# Shaping a minibinder for a choloylglycine hydrolase family protein

The target is a choloylglycine hydrolase/NAAA C-terminal domain-containing protein from Eubacteriales, and the sequence used here may be just one domain of it. Its binding site spans strands, helices and the loops between them.

Target sequence: MPQIEAGNASETYWGNIQLKPFGQGAGTRLLPGGYTSPERFVKTAYQKTHIPLPKNRIEAVMAVFHLMESVSIPKGVIITERNTYDYTQYAALMNTHTCEYFFRTYDNSQIATASLWDRYEYSVRPICLGKLNRPVVFEKVPNP

The starting minibinder, 69 residues long: MKKYLEFSLDDLYFLNSDSFQDSSLDDLELYSYRDKNGYAGFIVEDKKTNEEIFALKLGSDGKYYKIYN

Folding the sequences together gives this model.
């Protein structure tokens, strides 16, 4: 269930800047905001139990990607001990009923899909479907 | 049972990968397979090293088998 803490007007600061909620968003203030594995787990578990039941395949896939995005790590905010970036390079899910794989990468947020049932024949070796990281092209809104 | 008309969040296998320590994202390729024993799945492989980074396998029993390197 989404939470709205109407009566909790305590002061919250980020450094010397006072953070004042706009409207009804204050109820999630106590969820962890960091990028450690336990924090991302708690945030995801809370959100999963509160999102509305999707009505169809598209809503279900989009809902899961929203959950994954809420805990995604932007490039540059975490540096590993090997001096590399720790960031969410891709996100994926699989629908176990339809055997569909959905994914996107850091460089292209457009959701791509592949189905295990696109081939009826078995193969001796895996079939290459192409690069995981696909270049993005911005779709321009038409100018009438 | 209508596969495309029934949805549950419990039916979605949630996979989020943060970093491929030894691989560049641009070097990763996606593969699919379906063998004669009924196993099927997806494999992500680094094309420069030919190393399997991970695989998601679905057995003929309908259970998922996740493989890491």
């Amino acid at each position: 269930m989404p939470q709205i803490e109407a009566g909790n007007a305590s002061e919250t600061y980020w450094g010397n800047i006072q953070l004042k909620p706009f409207g009804q968003g204050a109820g999630t203030r106590l969820l962890p905001g960091g990028y450690t594995s336990p924090e991302r787990f708690v945030k995801t578990a809370y959100q999963k139990t509160h999102i509305p039941l999707p009505k169809n395949r598209i809503e279900a896939v989009m809902a899961v990607f929203h959950l994954m995005e809420s805990v995604s790590i932007p490039k540059g905010v975490i540096i590993t001990e090997r001096n590399t970036y720790d960031y969410t390079q891709y996100a994926a899910l699989m629908n176990t009923h339809t055997c569909e794989y959905f994914f996107r990468t850091y460089d292209n947020s457009q959701i791509a899909t592949a189905s295990l049932w696109d081939r009826y024949e078995y193969s001796v070796r895996p079939i290459c479907l192409g690069k995981l990281n696909r270049p993005v092209v911005f779709e321009k809104v038409p100018n009438p | 049972m209508k596969k495309y008309l029934e949805f549950s969040l419990d039916d979605l296998y949630f996979l989020n990968s943060d970093s491929f320590q030894d691989s560049s994202l641009d070097d990763l390729e996606l593969y699919s397979y379906r063998d004669k024993n009924g196993y099927a799945g997806f494999i992500v492989e680094d094309k420069k090293t030919n190393e399997e980074i991970f695989a998601l396998k679905l057995g003929s029993d309908g259970k998922y088998y996740k493989i890491y390197n």

Every structure and every effect on binding described here comes from computation, with nothing measured in an experiment. Each candidate makes two substitutions in the working design, meaning the best binder so far, and is compared with it.

## The strand edges and neighboring loops

Problem: Binder Asn16 has no steady target contact, while Ser32 pairs with the backbone of target Ile127 and rests on Leu129. Do Asn16→His and Ser32→Ala make the binder less effective?

Solution: No, it is predicted to be about equally effective, and the starting design stays. His16 finds no partner, and Ala32 keeps serine's contacts, suggesting that the hydroxyl is dispensable.

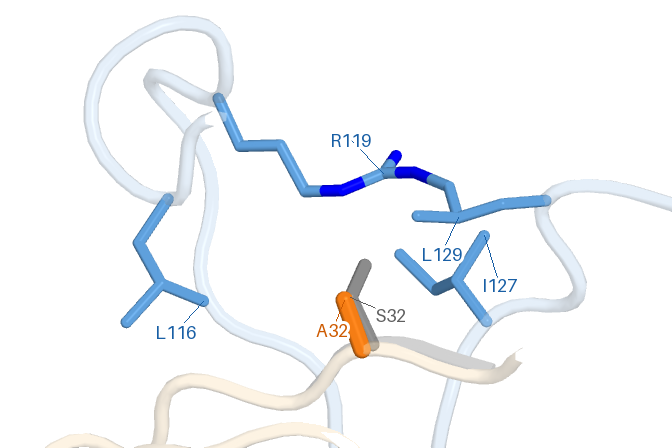
Ser32→Ala, with the old side chain in gray, the new one in orange, and target Leu116, Arg119, Ile127 and Leu129 in blue. The close-ups each come from a single predicted structure, whose polar contacts are dashed; the text counts only contacts that most of the models share.

Problem: Binder Leu15 lies against target Tyr90 and Ala92, and binder Leu30 against target Tyr101, Phe103 and Leu129. Is Leu15→Phe with Leu30→Ala worth pursuing?

Solution: No, it is predicted to bind worse. Phe15 adds a backbone hydrogen bond to target Ala92, while Ala30 keeps its strand pairing but loses the aromatic rings. Emptying that hydrophobic patch is a plausible cause, though neither substitution is tested alone.

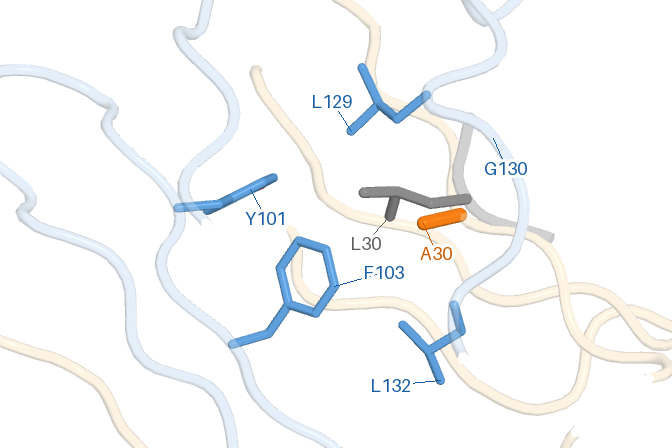
Leu30→Ala beside target Tyr101, Phe103 and Leu129.

Problem: In a binder loop, Leu9 touches target Lys48, Ile51 and Pro54. On the first strand, Leu15 still meets target Tyr90 and Ala92. Do Leu9→Phe and Leu15→Gln make a better binder?

Solution: Yes, by prediction they do, and both enter the working design. Phe9 keeps leucine's partners and also reaches target Val64. Gln15 trades its packing for a backbone hydrogen bond to target Ala92. Fuller hydrophobic contact or better strand pairing could be responsible.

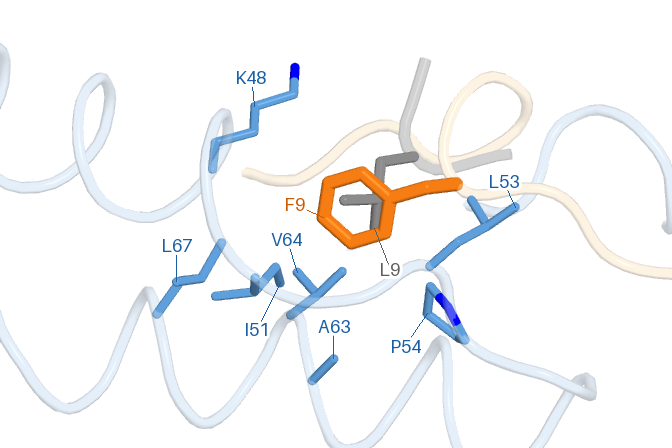
Leu9→Phe among target Lys48, Ile51, Pro54 and Val64.

Problem: Binder Phe7 touches target Arg57, Ala60 and Asn95. Arg34, on the binder's second strand, lies along target Trp117 and Tyr122 and hydrogen-bonds to the backbones of Arg119, Tyr120 and Ser123. Do Phe7→Leu and Arg34→Ile compromise recognition?

Solution: Yes, predicted recognition suffers badly. Leu7 loses target Arg57. Ile34 keeps the aromatic contacts and adds target Leu116, but gives up the bonds to Arg119 and Tyr120. That loss may matter most, since arginine can donate hydrogen bonds to a loop's carbonyls and a hydrocarbon side chain cannot.

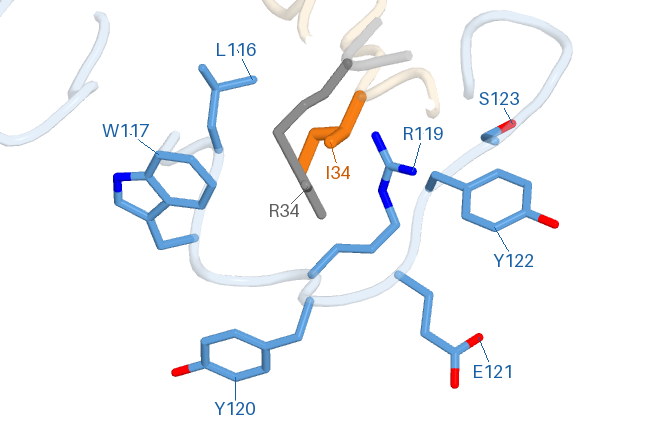
Arg34→Ile beside target Trp117, Arg119, Tyr120 and Tyr122.

Problem: Neither Glu6, in a binder loop, nor Thr49, on the fourth strand, steadily touches the target. Would dropping the candidate with Glu6→Lys and Thr49→Gly mean missing a better binder?

Solution: Yes, it is predicted to bind far better, and both substitutions join the working design. Neither new residue has a steady target contact. Elsewhere, binder Asn16 gains a hydrogen bond to target Ser72, and some contacts with target Tyr90 disappear. These shifts do not explain so large a gain.

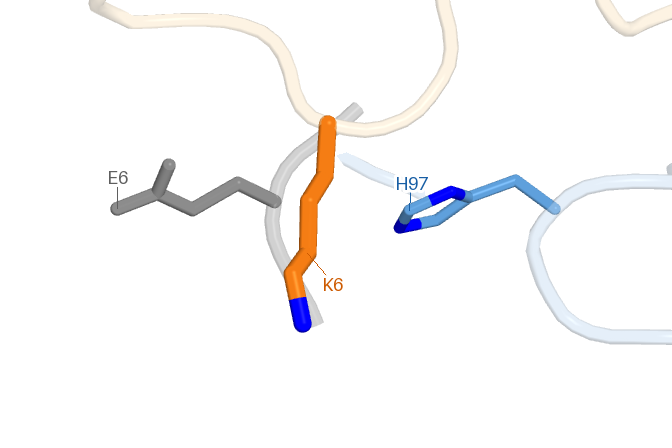
Glu6→Lys, shown with target His97.

## The helical face and adjoining sheet

Problem: Binder Phe14 nestles among target Thr44, Val64, Met68 and Leu93, while binder Gly41 only grazes target Leu116. Do Phe14→Leu and Gly41→Asn make the binder less effective?

Solution: Yes, it is predicted to be less effective. Leu14 retains only target Val64 and Met68, and Asn41 has no lasting partner. Leucine may underfill the pocket, or the binder's third strand may need glycine's small size and backbone freedom.

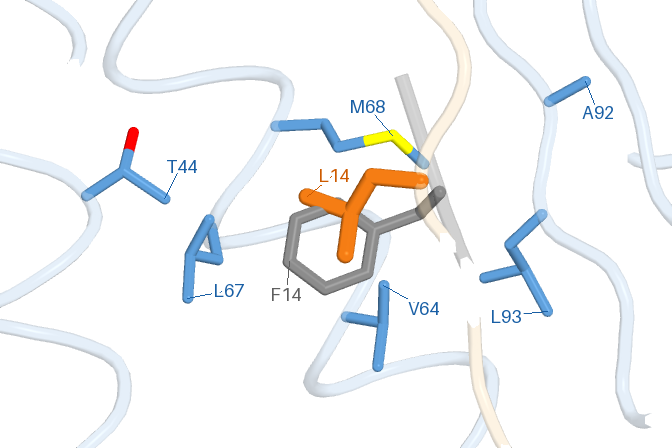
Phe14→Leu among target Thr44, Val64, Met68 and Leu93.

Problem: Binder Phe9 covers target Lys48, Ile51, Pro54 and Val64, and binder Asp18 sits near the like charge of target Asp86. Is Phe9→Thr with Asp18→Glu worth pursuing?

Solution: Not for binding, which is predicted to stay about level. Thr9 loses the ring's contacts, while Glu18 forms a salt bridge with target Arg40, hydrogen-bonds to Thr88 and touches Ile73 and Tyr87. A gain may offset a loss, or neither position may matter much.

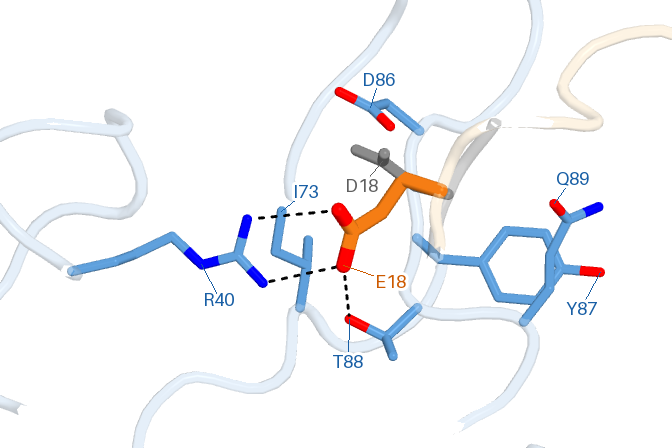
Asp18→Glu near target Arg40, Ile73, Asp86 and Thr88.

Problem: Binder Tyr13 pairs with the backbone of target Met94 and touches Thr96. Binder Glu29 lies over target Cys128 and Gly130. Do Tyr13→Leu and Glu29→Ala make a better binder?

Solution: No, the prediction is much the same. Leu13 keeps the backbone bond and adds packing against target Met94, while Ala29 makes only glancing contact. Neither original side chain appears essential.

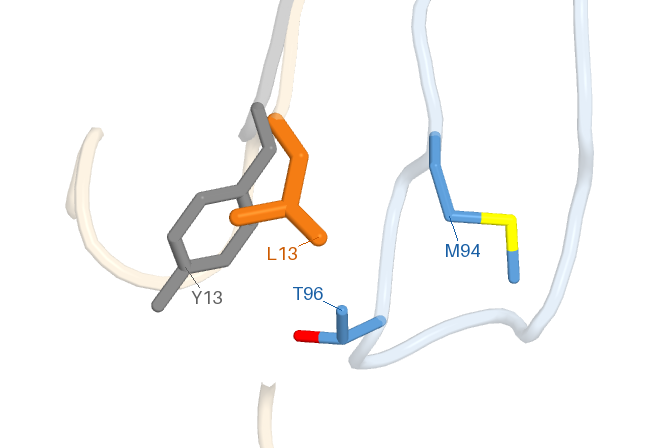
Tyr13→Leu beside target Met94 and Thr96.

Problem: Binder Phe7 now touches target Ala60, and binder Phe42 spreads across target Met94, Tyr101, Ala114, Ser115 and Leu116. Do Phe7→His and Phe42→Leu compromise recognition?

Solution: No, computed recognition is essentially unaffected. His7 moves to target His97, and Leu42 holds on to target Met94, Tyr101 and Leu116. A smaller hydrophobic side chain seems sufficient for this patch.

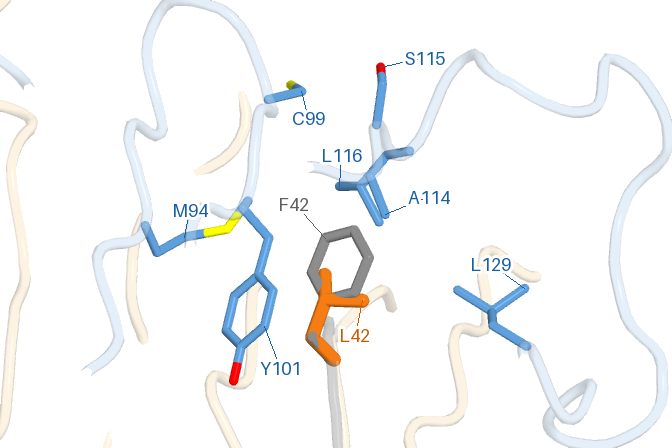
Phe42→Leu among target Met94, Tyr101, Ala114 and Leu116.

Problem: Binder Asp22 forms a salt bridge with target Arg82, and binder Phe54 rests on target Ala92, Met94 and Tyr101. Would discarding Asp22→Gln with Phe54→Gln mean missing a better binder?

Solution: No, it is expected to bind about the same. Gln22 scarcely reaches target Arg82, while Gln54 still meets target Met94 and Tyr101. New hydrogen bonds from binder Asn16 to target Arg40 and Thr88 may compensate, or the salt bridge may be worth little in competition with water.

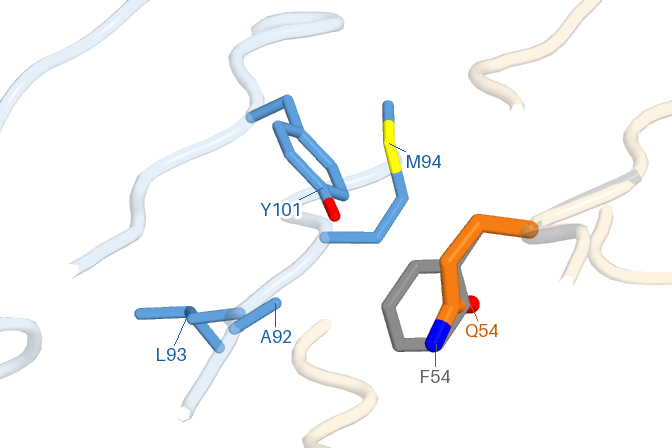
Phe54→Gln beside target Ala92, Met94 and Tyr101.

## The loops around the site

Problem: Binder Arg34 lies against target Trp117 and Tyr122 and bonds to the nearby loop backbone, while binder Gly41 brushes target Leu116. Do Arg34→Leu and Gly41→Ile make the binder less effective?

Solution: Yes, predicted binding weakens. Leu34 preserves the aromatic contacts but, like isoleucine, loses the hydrogen bonds to target Arg119 and Tyr120. Ile41 gains no firm contact. This again suggests that arginine's polar tip matters, although replacing glycine could contribute.

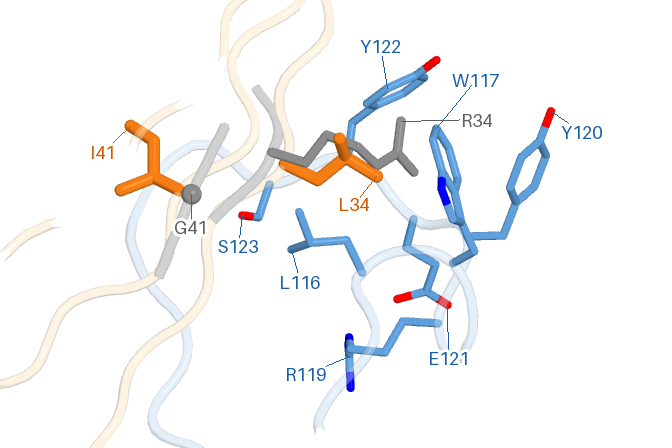
Arg34→Leu and Gly41→Ile with target Leu116, Trp117, Arg119, Tyr120 and Tyr122.

Problem: Binder Asp11 bonds through its backbone to target Thr96 and leans on His97. Binder Ser23 just skims target Gln89. Is Asp11→Glu with Ser23→Thr worth pursuing?

Solution: Not for binding, which hardly changes in the model. Glu11 loses target His97 but keeps the bonds to Thr96, and Thr23 stays peripheral. Both substitutions conserve their chemistry, which probably explains the tolerance.

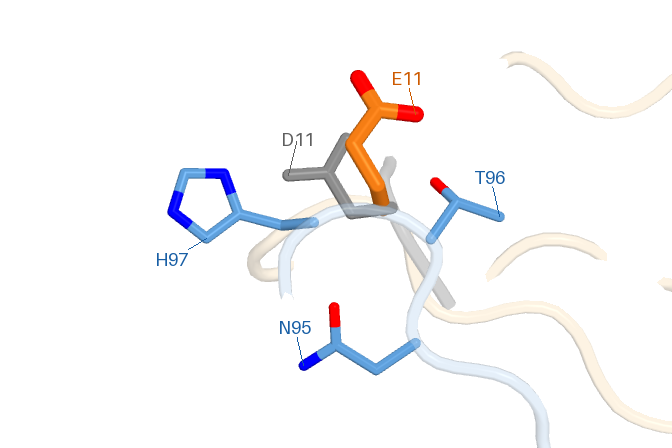
Asp11→Glu beside target Asn95, Thr96 and His97.

Problem: Binder Lys6 has no steady partner, and its neighbor Phe7 touches target Ala60. Do Lys6→Leu and Phe7→Tyr make a better binder?

Solution: No, predicted binding is about the same. Leu6 grazes target His97, and Tyr7 settles against target Pro54 and Asn56. The earlier large gain therefore seems not to require a positive charge at binder position 6.

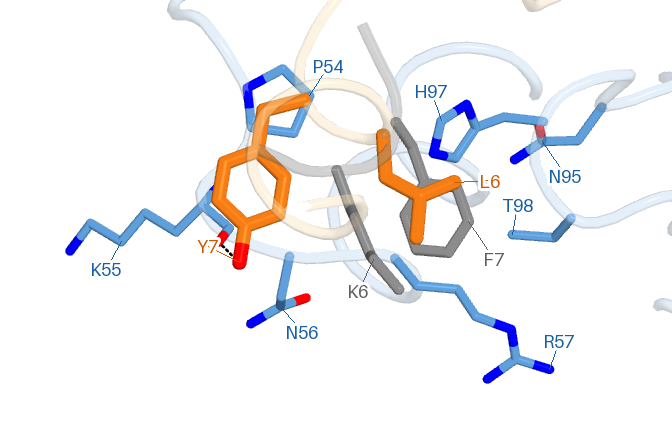
Phe7→Tyr and Lys6→Leu with target Pro54, Asn56 and His97.

## Along the paired strands

Problem: Binder Gln15 pairs with the backbone of target Ala92, and binder Leu25 reaches from a loop to target Gln89, Tyr106, Asp107 and Asn133. Do Gln15→Trp and Leu25→Ser compromise recognition?

Solution: No, modelled recognition holds steady. Trp15 adds packing against target Tyr90, Ala92, Met94 and Tyr101, plus a hydrogen bond to Tyr90. Ser25 exchanges most of leucine's packing for hydrogen bonds to target Tyr87 and Asp107. Gains and losses may cancel.

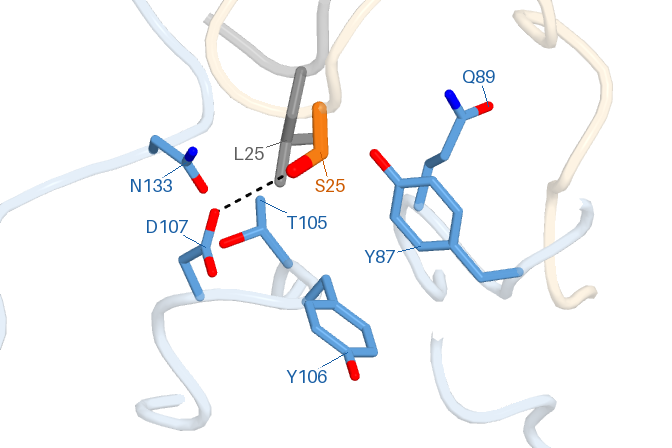
Leu25→Ser among target Tyr87, Gln89, Tyr106 and Asp107.

Problem: Binder Tyr13 and Gln15 pair with the backbones of target Met94 and Ala92, respectively, and the tyrosine also touches target Thr96. Would skipping Tyr13→Met with Gln15→Met mean missing a better binder?

Solution: No, the expected binding is similar. The methionines preserve these contacts, as makes sense if both positions act mainly through their backbones.

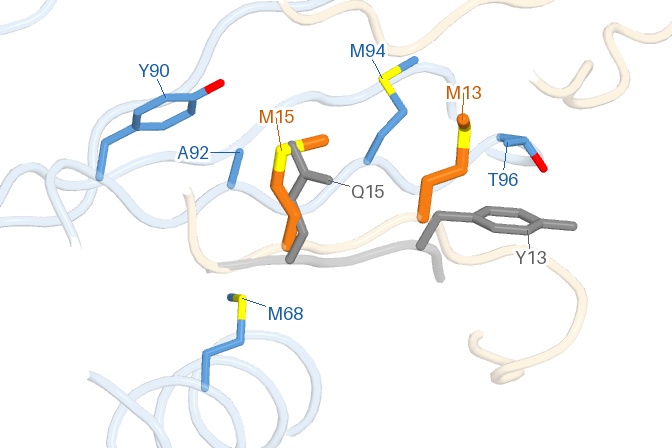
Tyr13→Met and Gln15→Met beside target Ala92, Met94 and Thr96.

Problem: Binder Lys6 lacks a lasting contact, and Gln15 meets target Ala92 backbone to backbone. Do Lys6→Asn and Gln15→Ser make the binder less effective?

Solution: No, it is computed to be about as effective. Asn6 remains free of the target and Ser15 keeps the pairing, so glutamine's length appears unnecessary.

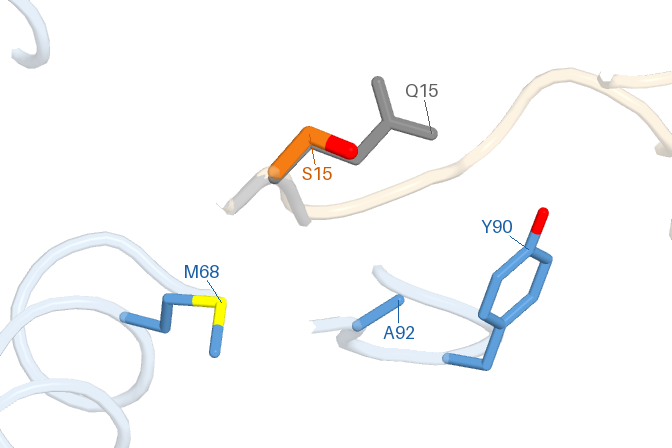
Gln15→Ser with target Met68, Tyr90 and Ala92.

Problem: Binder Tyr31 lies across target Pro126, Ile127 and Cys128, while binder Gln15 holds its backbone bond to target Ala92. Is Gln15→Asn with Tyr31→Phe worth pursuing?

Solution: Not for binding, which is predicted to be essentially unchanged. Both new residues keep the old contacts. The ring at binder position 31 probably does the packing without help from the hydroxyl.

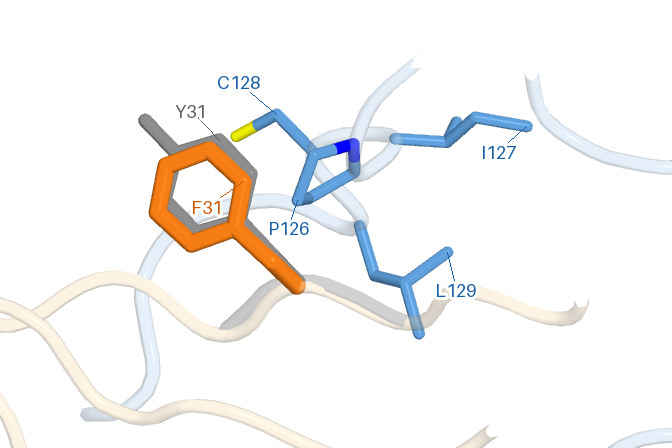
Tyr31→Phe beside target Pro126, Ile127 and Cys128.

## Where helix meets strand

Problem: Binder Phe14 bridges the target's helical Thr44, Val64 and Met68 and its strand residue Leu93. Binder Gly41 lightly brushes target Leu116. Do Phe14→Leu and Gly41→Ala make a better binder?

Solution: No, the prediction is for a worse one. Leu14 retains only target Met68, binder Asn16 loses its hold on that same residue, and Ala41 adds no firm contact. An underfilled pocket is again plausible, but both Leu14 candidates also replace Gly41, so the effects cannot be separated.

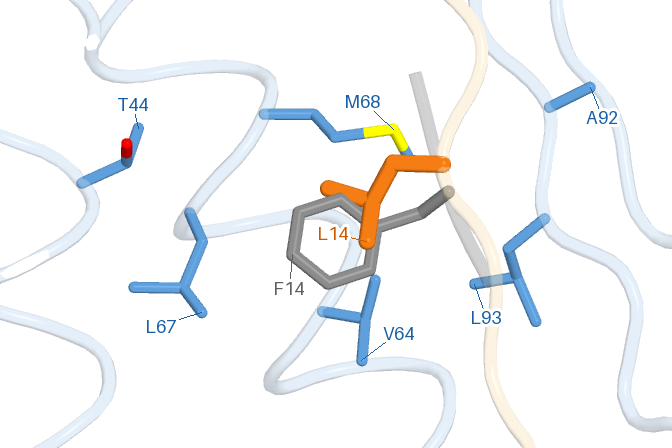
Phe14→Leu with target Thr44, Val64, Met68 and Leu93.

Problem: Binder Phe14 occupies that same pocket, while Asn16 hydrogen-bonds to target Ser72 and the Met68 backbone and touches Thr88. Do Phe14→Trp and Asn16→Asp compromise recognition?

Solution: No, predicted recognition is about the same, and the working design stands. Trp14 keeps target Val64, Met68 and Leu93 and trades Thr44 for Lys48 and Leu67. Asp16 swaps its hydrogen bonds for a salt bridge with target Arg40. The pocket appears to accept a larger aromatic ring.

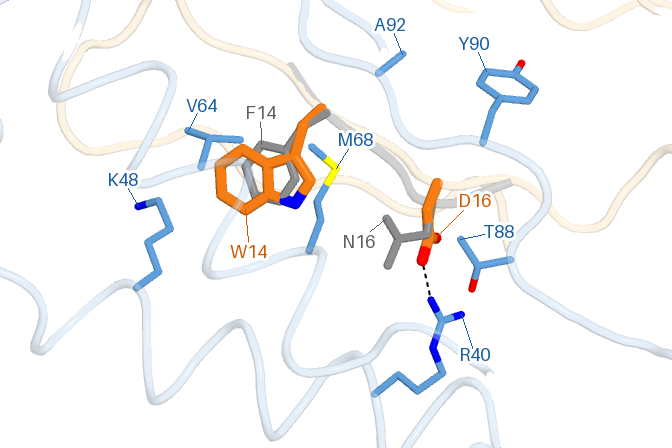
Phe14→Trp and Asn16→Asp with target Arg40, Lys48, Val64, Met68 and Thr88.

## The whole interface

The best design carries Glu6→Lys, Leu9→Phe, Leu15→Gln and Thr49→Gly. It is predicted to bind far better than the starting design, and its interface is modelled with confidence.

Final sequence: MKKYLKFSFDDLYFQNSDSFQDSSLDDLELYSYRDKNGYAGFIVEDKKGNEEIFALKLGSDGKYYKIYN

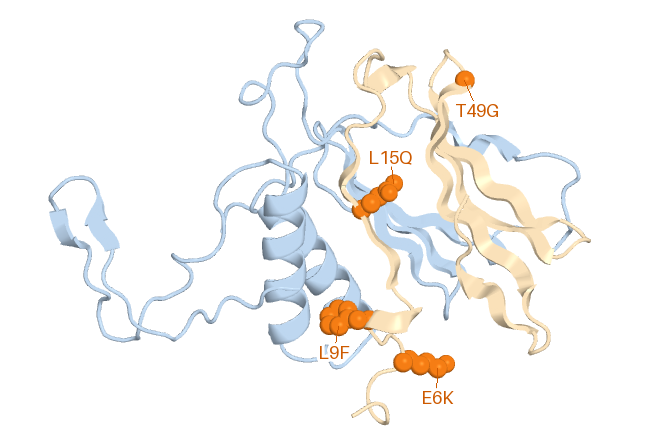
The final complex, with the target in pale blue, the binder in pale orange and the side chains that differ from the start as orange spheres.

The predictions favor a binder that pairs its first strand with the target around Ala92 and Met94, and its second with target Ile127 to Gly130. Binder positions 13, 15 and 32 seem to serve mainly through their backbones. Position 15 accepts Gln, Trp, Met, Ser or Asn with similar results.

Among binder side chains, they favor an aromatic ring at 14 against target Val64, Met68 and Leu93, and a sizeable hydrophobic residue such as leucine at 30 against target Tyr101 and Phe103. At 34 they favor arginine, which can both lie along aromatic rings and hydrogen-bond to the target's loop. Each preference is inferred from paired substitutions.

The predictions also favor keeping Phe9 with Gln15, and Lys6 with Gly49. Lysine itself looks replaceable, as does Phe9 when Glu18 comes with the change. The largest gain comes from positions with no steady target contact, so residues outside the interface deserve attention too.

The changes to avoid, on these predictions, are shrinking binder Phe14 or Leu30, making Arg34 purely hydrophobic, and replacing Gly41. Every candidate that replaces this glycine fares worse, though each also carries another suspect substitution.